The binder covered a mostly helical surface of YuxK, a putative DCC family thiol-disulfide oxidoreductase from Roseobacteraceae. This surface had a nonpolar middle rich in leucine, with an arginine and a glutamate on one flank and a run of arginines on the other.

Target sequence: MTDKTEVLYNGDCPICSREVNQYARISAKQALPISYDDLADADRLADWGITQQDAAKRLHVRKSGVITSGIPAFILLWREIPQMRWLARLANLPVIHGAACALYDYVLAPLLYRLHVARQNRRAKDNI

Starting design, a 69-residue minibinder: SPAIERAKERVRALAELYGPDDPEVQEMARDYLRFFDEVDEVLAPEGNEAEVELVAAVVLGFFFFPLNQ

In silico complex, binder last:
Amino acid sequence: MTDKTEVLYNGDCPICSREVNQYARISAKQALPISYDDLADADRLADWGITQQDAAKRLHVRKSGVITSGIPAFILLWREIPQMRWLARLANLPVIHGAACALYDYVLAPLLYRLHVARQNRRAKDNI
Amino acid sequence: SPAIERAKERVRALAELYGPDDPEVQEMARDYLRFFDEVDEVLAPEGNEAEVELVAAVVLGFFFFPLNQ
């Protein structure tokens, strides 16, 4: 029984999208049981049941009904992609894991959210 | 911001090193340059040079790291 892995990412973030598109290409080529949802798709976001704010701050992965976010979510995703398993192992080393979580949770996630808000504000101004 | 300009210079150098004639690498570099322009807009008013350097190091090391198979 194949357990599907679902990924929720911010499609409005250019470098985030580029990274996820690479994963999507590999997943399709190797028929990996991974799907990728864009938080900009309101129906997909509603299906996850998390706020746009949380989705914009962190990558989310859902597998077996359990939602994981941040560095742990990246690790789950990397384990599913044969070419990236080495990175999952590296990120699980205790010192590296702690440092990565701290940098992601305290530096990157807040910044990515501020960038997301800035992009939305620019989009709103362009429509007025 | 001097830190943003250094980060952008690093992006250009990496793109030239890894794929000067590769359209995919050049497109990736353009996205990273745009990302750093956005970071500059958000962080520059606060004068966060150290935070910018940290973000640049992480982004360039993590996202620009060769993930091609």
């Amino acid at each position: 029984m194949t357990d599907k892995t679902e990924v929720l990412y911010n499609g409005d973030c250019p470098i985030c999208s580029r990274e996820v598109n690479q994963y999507a290409r590999i997943s399709a080529k190797q028929a990996l049981p991974i799907s990728y949802d864009d938080l900009a798709d309101a129906d997909r976001l509603a299906d996850w049941g998390i706020t746009q704010q949380d989705a914009a701050k962190r990558l989310h992965v859902r597998k077996s009904g359990v939602i994981t976010s941040g560095i742990p979510a990246f690790i789950l995703l990397w384990r599913e992609i044969p070419q990236m398993r080495w990175l999952a192992r590296l990120a699980n080393l205790p010192v590296i894991h702690g440092a990565a979580c701290a940098l992601y949770d305290y530096v990157l996630a807040p910044l990515l959210y501020r960038l997301h808000v800035a992009r939305q504000n620019r989009r709103a101004k362009d429509n007025i | 911001s001097p830190a943003i300009e250094r980060a952008k210079e690093r992006v250009r150098a990496l793109a030239e090193l890894y794929g000067p004639d590769d359209p995919e690498v050049q497109e990736m570099a353009r996205d990273y340059l745009r990302f750093f322009d956005e970071v500059d807009e958000v962080l520059a008013p606060e004068g966060n040079e150290a935070e910018v350097e940290l973000v640049a190091a992480v982004v360039l090391g993590f996202f620009f790291f060769p993930l091609n198979q």

All structures were predicted, and every judgement of binding was computed from them, not measured. The binder's second helix ran from target R18, across I15, L111 and L115, to R114, R119 and R122. Its third helix reached target L103, V107, E19 and M84. Each variant was made from, and compared with, the best design so far, called the template.

The first variant combined L54V and P66M in the third helix. L54 had rested against target L103 and V107, while P66 had no stable contact. Modelled in complex with the target, the variant was seemingly a much stronger binder. V54 only grazed L103, but M66 lay against target E19, and binder F35 now reached target L112. Proline lacks the amide hydrogen a helix needs, so its removal may have steadied the backbone, although neither edit was tested alone. Both entered the template.

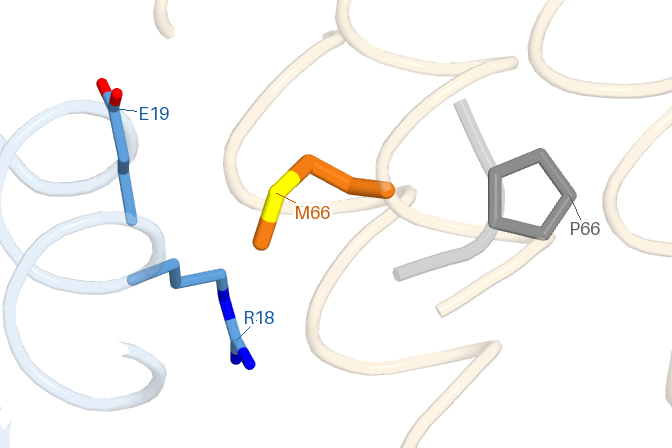
P66M near target R18 and E19, with the old binder laid onto the new pose, the old side chain gray, the new one orange and target residues blue. Throughout, dashed lines are the polar contacts of just the one model drawn; the description keeps to bonds found in a majority of the models.

D31I and F35I changed the second helix. D31 had touched target P14 and formed a salt bridge with R18, and F35 had spanned target I15, L112 and L115. Predicted affinity was far lower than the template's. I31 met R18 without a complementary charge, and I35 touched P14 and I15 but neither leucine. Lost charge pairing and shorter reach could both have contributed.

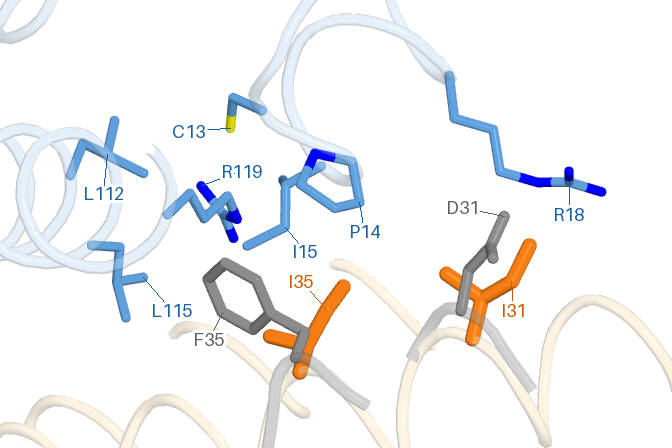
F35I and D31I amid target P14, I15, R18, L112 and L115.

F35D replaced the same ring, together with F62Q in the third helix, where F62 had leaned on target E19. Incorporating the pair was predicted to reduce affinity sharply. D35 kept target I15 and paired with R18 but gave up L112 and L115, while Q62 hydrogen-bonded to E19 and the I15 backbone. The new polar bonds probably could not repay the cost of putting a charge on a nonpolar patch.

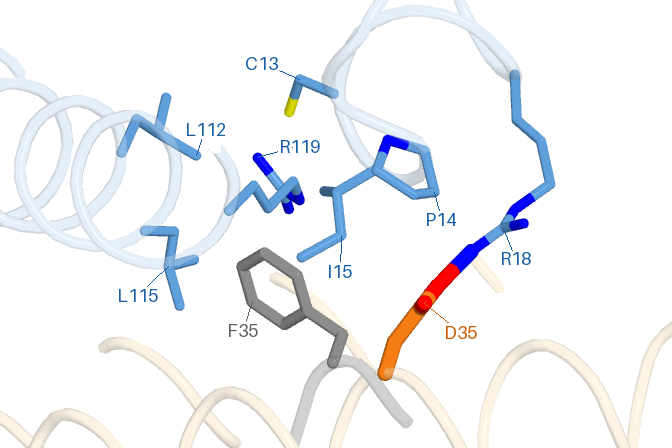
F35D with target I15, R18, L112 and L115.

V55F and V59M enlarged two third-helix valines, of which V55 had contacted target L111 and V59 had just brushed target I15. In computed binding, the advantage went to the template. F55 spread over target L108, L111, L112 and L115, and M59 settled on I15, but binder V42 lost its packing and backbone hydrogen bond with target R114. The added bulk may have displaced the neighbouring helix.

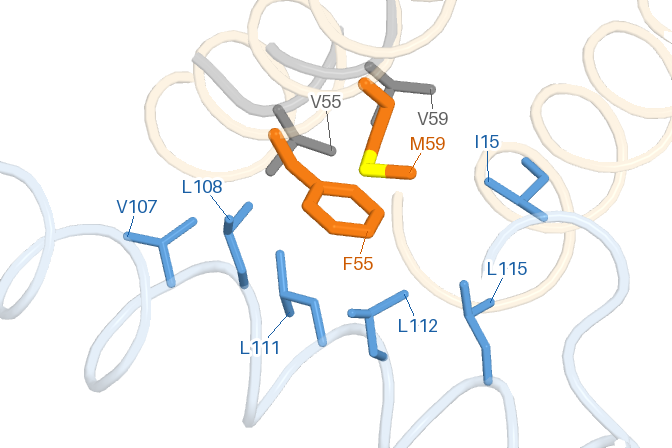
V55F and V59M with target I15, L108, L111, L112 and L115.

F35Y added a hydroxyl to the ring lying on target I15, L112 and L115, and E51D shortened a third-helix residue with no lasting contact. The modelled variant appeared to be a much weaker binder. Y35 retained I15 and L115 but lost L112, and D51 remained unengaged. A hydroxyl may be poorly tolerated among these nonpolar side chains, though aspartate also suits helices less well than glutamate.

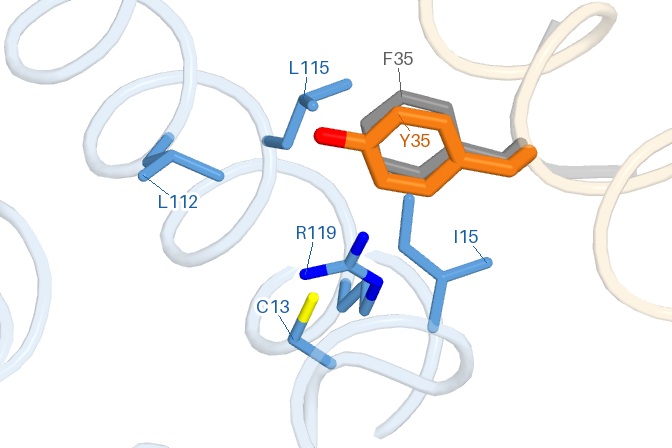
F35Y beside target I15, L112 and L115.

E27D and M28P altered second-helix neighbours that both met target R18, E27 through a salt bridge and M28 through packing. Compared with the template, the variant had lower predicted affinity. D27 scarcely reached R18, P28 still touched it, and binder F62 came away from target E19. Proline may have strained the helix, an effect that could not be separated from shortening the acid.

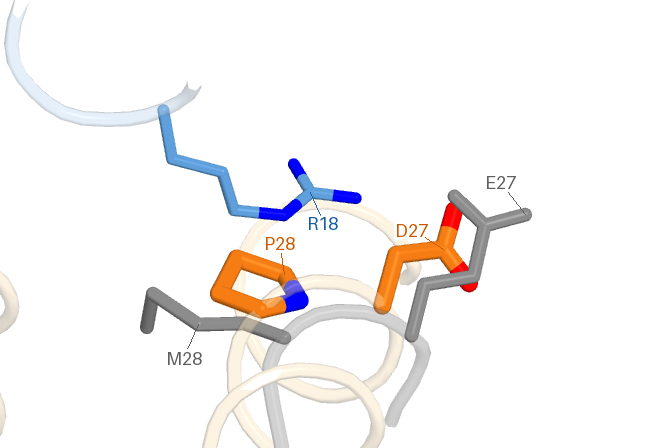
M28P and E27D next to target R18.

E27S changed that same partner of target R18, and E51L replaced the unengaged glutamate in the third helix. Together they were expected to boost affinity. S27 hydrogen-bonded to R18, and L51 found target V107. Leucine plausibly extended the nonpolar interface while serine preserved a polar link, but their separate contributions were unknown. Both edits were carried forward.

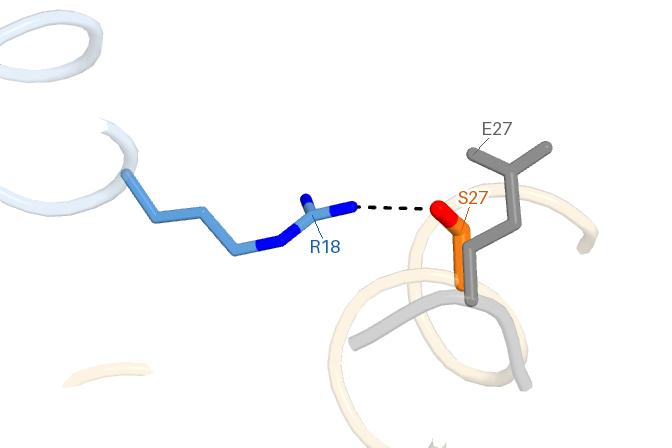
E27S with target R18.

L51Y, made alone, put an aromatic ring where leucine had met target V107. The binding prediction favored the template. Y51 still touched V107 and hydrogen-bonded to its backbone, and binder V54 also gained contact with it. These contacts did not explain the decline, though leucine may simply have fitted more comfortably.

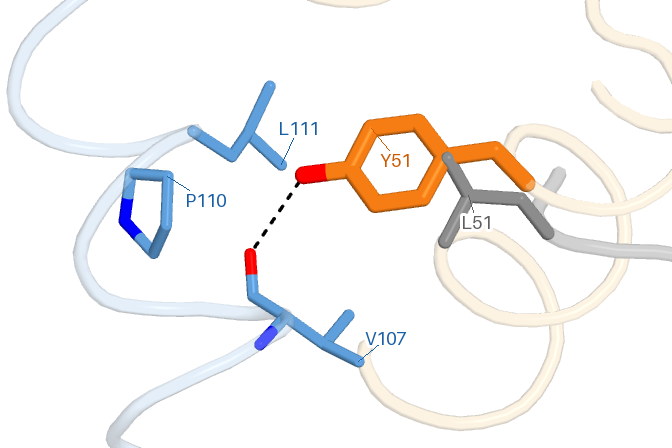
L51Y near target V107, P110 and L111.

E46Q neutralized the second-helix partner of target R114, and V59K put a charge where valine had skimmed target I15. In the modelled complex, this was seemingly a far weaker binder. Q46 hardly met R114, and although K59 formed a salt bridge with target E19, packing against target L112, L108 and W86 was lost elsewhere. The new ion pair probably did not offset the broken one and the disturbed nonpolar contacts.

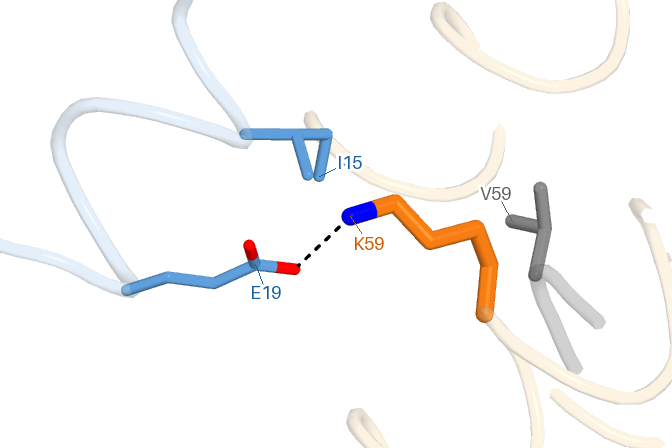
V59K with target I15 and E19.

S27Q and L43I followed in the second helix, where S27 had hydrogen-bonded to target R18 and L43 had lain on target L111. Computed affinity was lower than the template's. Q27 touched R18 without the hydrogen bond, and I43 kept L111 and added target R114, against which binder V42 no longer packed. Either the missing bond or isoleucine's branching near the backbone could have been responsible.

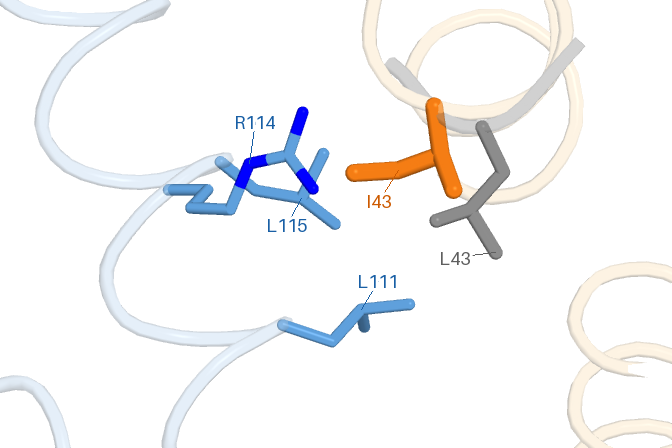
L43I among target L111, R114 and L115.

F62H was a single edit to a third-helix residue that by then had no consistent target contact. Incorporating it was predicted to raise affinity. H62 both rested on target E19 and hydrogen-bonded to it, although binder F65 left target W86. A smaller ring able to donate a hydrogen bond likely suited the carboxylate better than a phenyl group did. The edit joined the template.

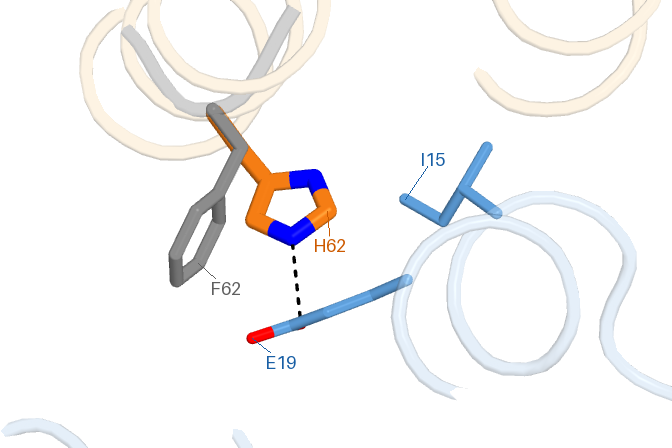
F62H beside target I15 and E19.

Y32E and F65V removed two rings, Y32 on target I15 and F65 on target M84 and L87. In predicted binding, the template held a large advantage. The binder adopted a different pose, with E32 bridging to target R18 and V65 making no regular contact. The shift suggested that one or both rings had helped to position the helices.

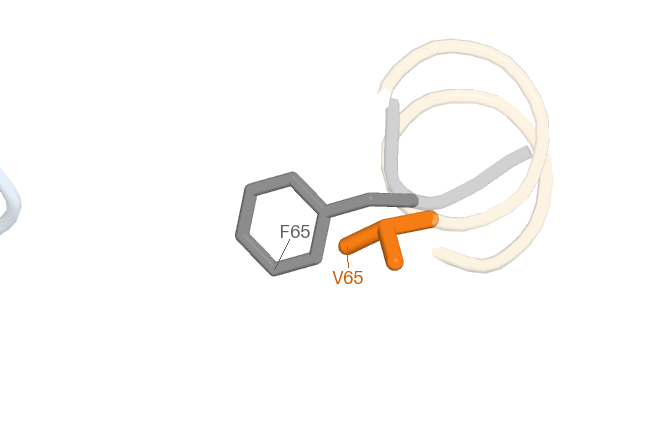
F65V, with the old binder laid onto the new pose and no target residue near enough to draw.

M28K and E38V changed second-helix residues facing opposite flanks of the site. M28 had lain along target R18, and E38 had formed salt bridges with target R119 and R122. As modelled, the variant seemed a much weaker binder. It could not be placed reliably, so its contacts were unknown. Adding a positive charge and removing a negative one would both be expected to sit poorly opposite arginines.

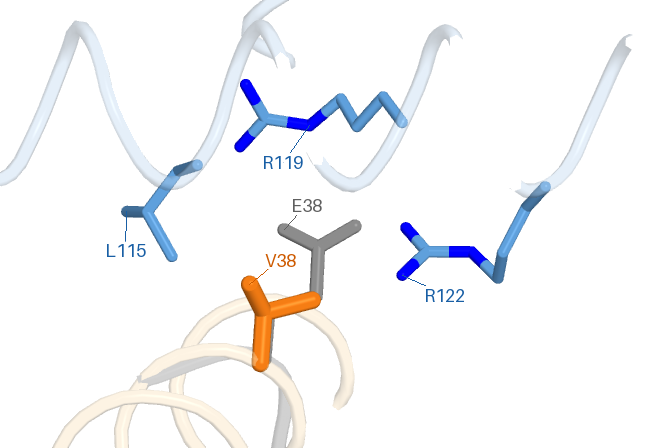
E38V near target L115, R119 and R122, with the variant laid onto the earlier design's pose.

E38D shortened the acid paired with target R119 and R122, and F65L replaced the ring on target M84 and L87. Affinity, as computed, fell below that of the template. D38 kept both salt bridges but no longer packed against R119, and L65 made no sustained contact. Reach therefore seemed to matter at one or both positions, even with charge preserved.

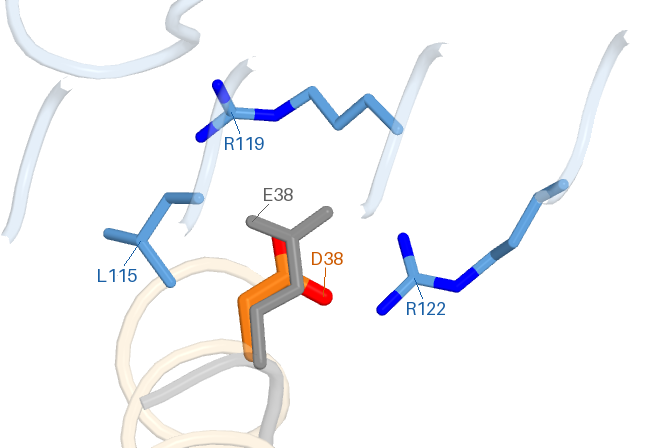
E38D with target L115, R119 and R122.

E38H and E41K removed two second-helix acids, the first paired with target R119 and R122, the second without a steady partner in the template. These edits were predicted to reduce affinity greatly. H38 only brushed target L115 and R122, K41 stayed free, and binder F65 lost target M84. The likely cause was the loss of salt bridges, compounded by a more positive surface near the arginines.

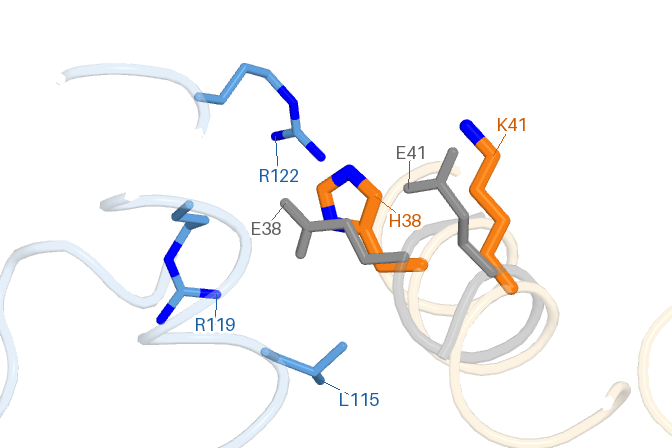
E38H and E41K with target L115, R119 and R122.

V39A and L43A trimmed the second helix's nonpolar face, where both residues had touched target L111 and V39 also L115. The modelled binding comparison went to the template. A39 retained only a glancing contact with L115, and A43 had no stable one. Alanine was probably too small to cover these leucines.

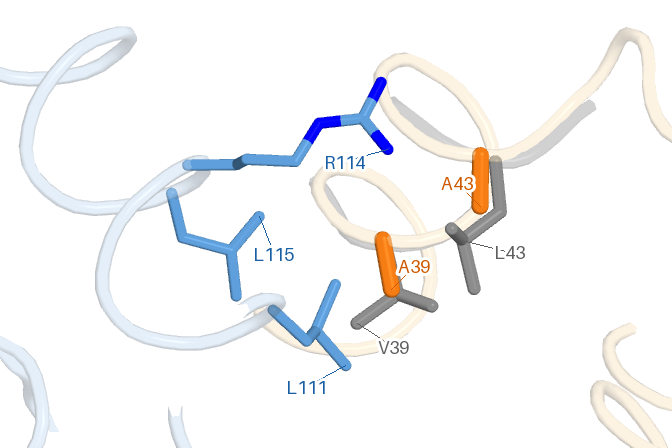
V39A and L43A opposite target L111, R114 and L115.

Y32I and V55I put isoleucine where Y32 had covered target I15 and V55 had met target L111. Modelled with the target, the variant was seemingly a far weaker binder. I32 kept I15, and I55 kept L111 and added target V107, but binder H62 lost its hydrogen bond to target E19. The changed shapes may have nudged the third helix, although the contacts only partly explained so large a drop.

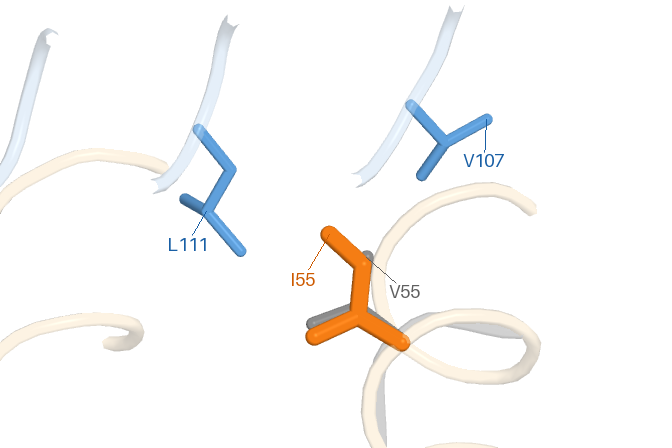
V55I near target V107 and L111.

The best design overall carried E27S, E51L, L54V, F62H and P66M. Its interface was modelled with confidence, and it was predicted to bind far better than the starting design.

Final sequence: SPAIERAKERVRALAELYGPDDPEVQSMARDYLRFFDEVDEVLAPEGNEALVEVVAAVVLGHFFFMLNQ

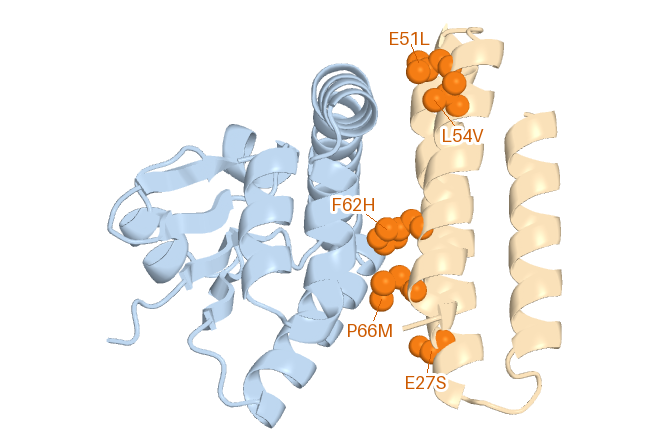
The whole final complex, with the target pale blue, the binder pale orange and side chains that differ from the start shown as orange spheres.

The predictions favored a closely fitted nonpolar centre with polar flanks, though most evidence came from paired edits. In the centre, binder F35 and Y32 covered target I15, with F35 extending to L112 and L115. Medium-sized aliphatic residues at binder positions 39, 43 and 55 met target L111, and leucine was preferred to tyrosine at 51, against target V107. Binder F65 reached target M84 and L87, which smaller side chains did not.

On the flanks, the favored design set binder acids D31, E46 and E38 against target R18, R114 and the R119 and R122 pair, respectively. Serine sufficed at binder position 27, and histidine at 62 and methionine at 66 lay against target E19. The predictions argued against proline within the helices, replacing the rings at 32 and 35, adding positive charge near the arginines, and shrinking or overfilling the nonpolar face, even where an edit brought new contacts.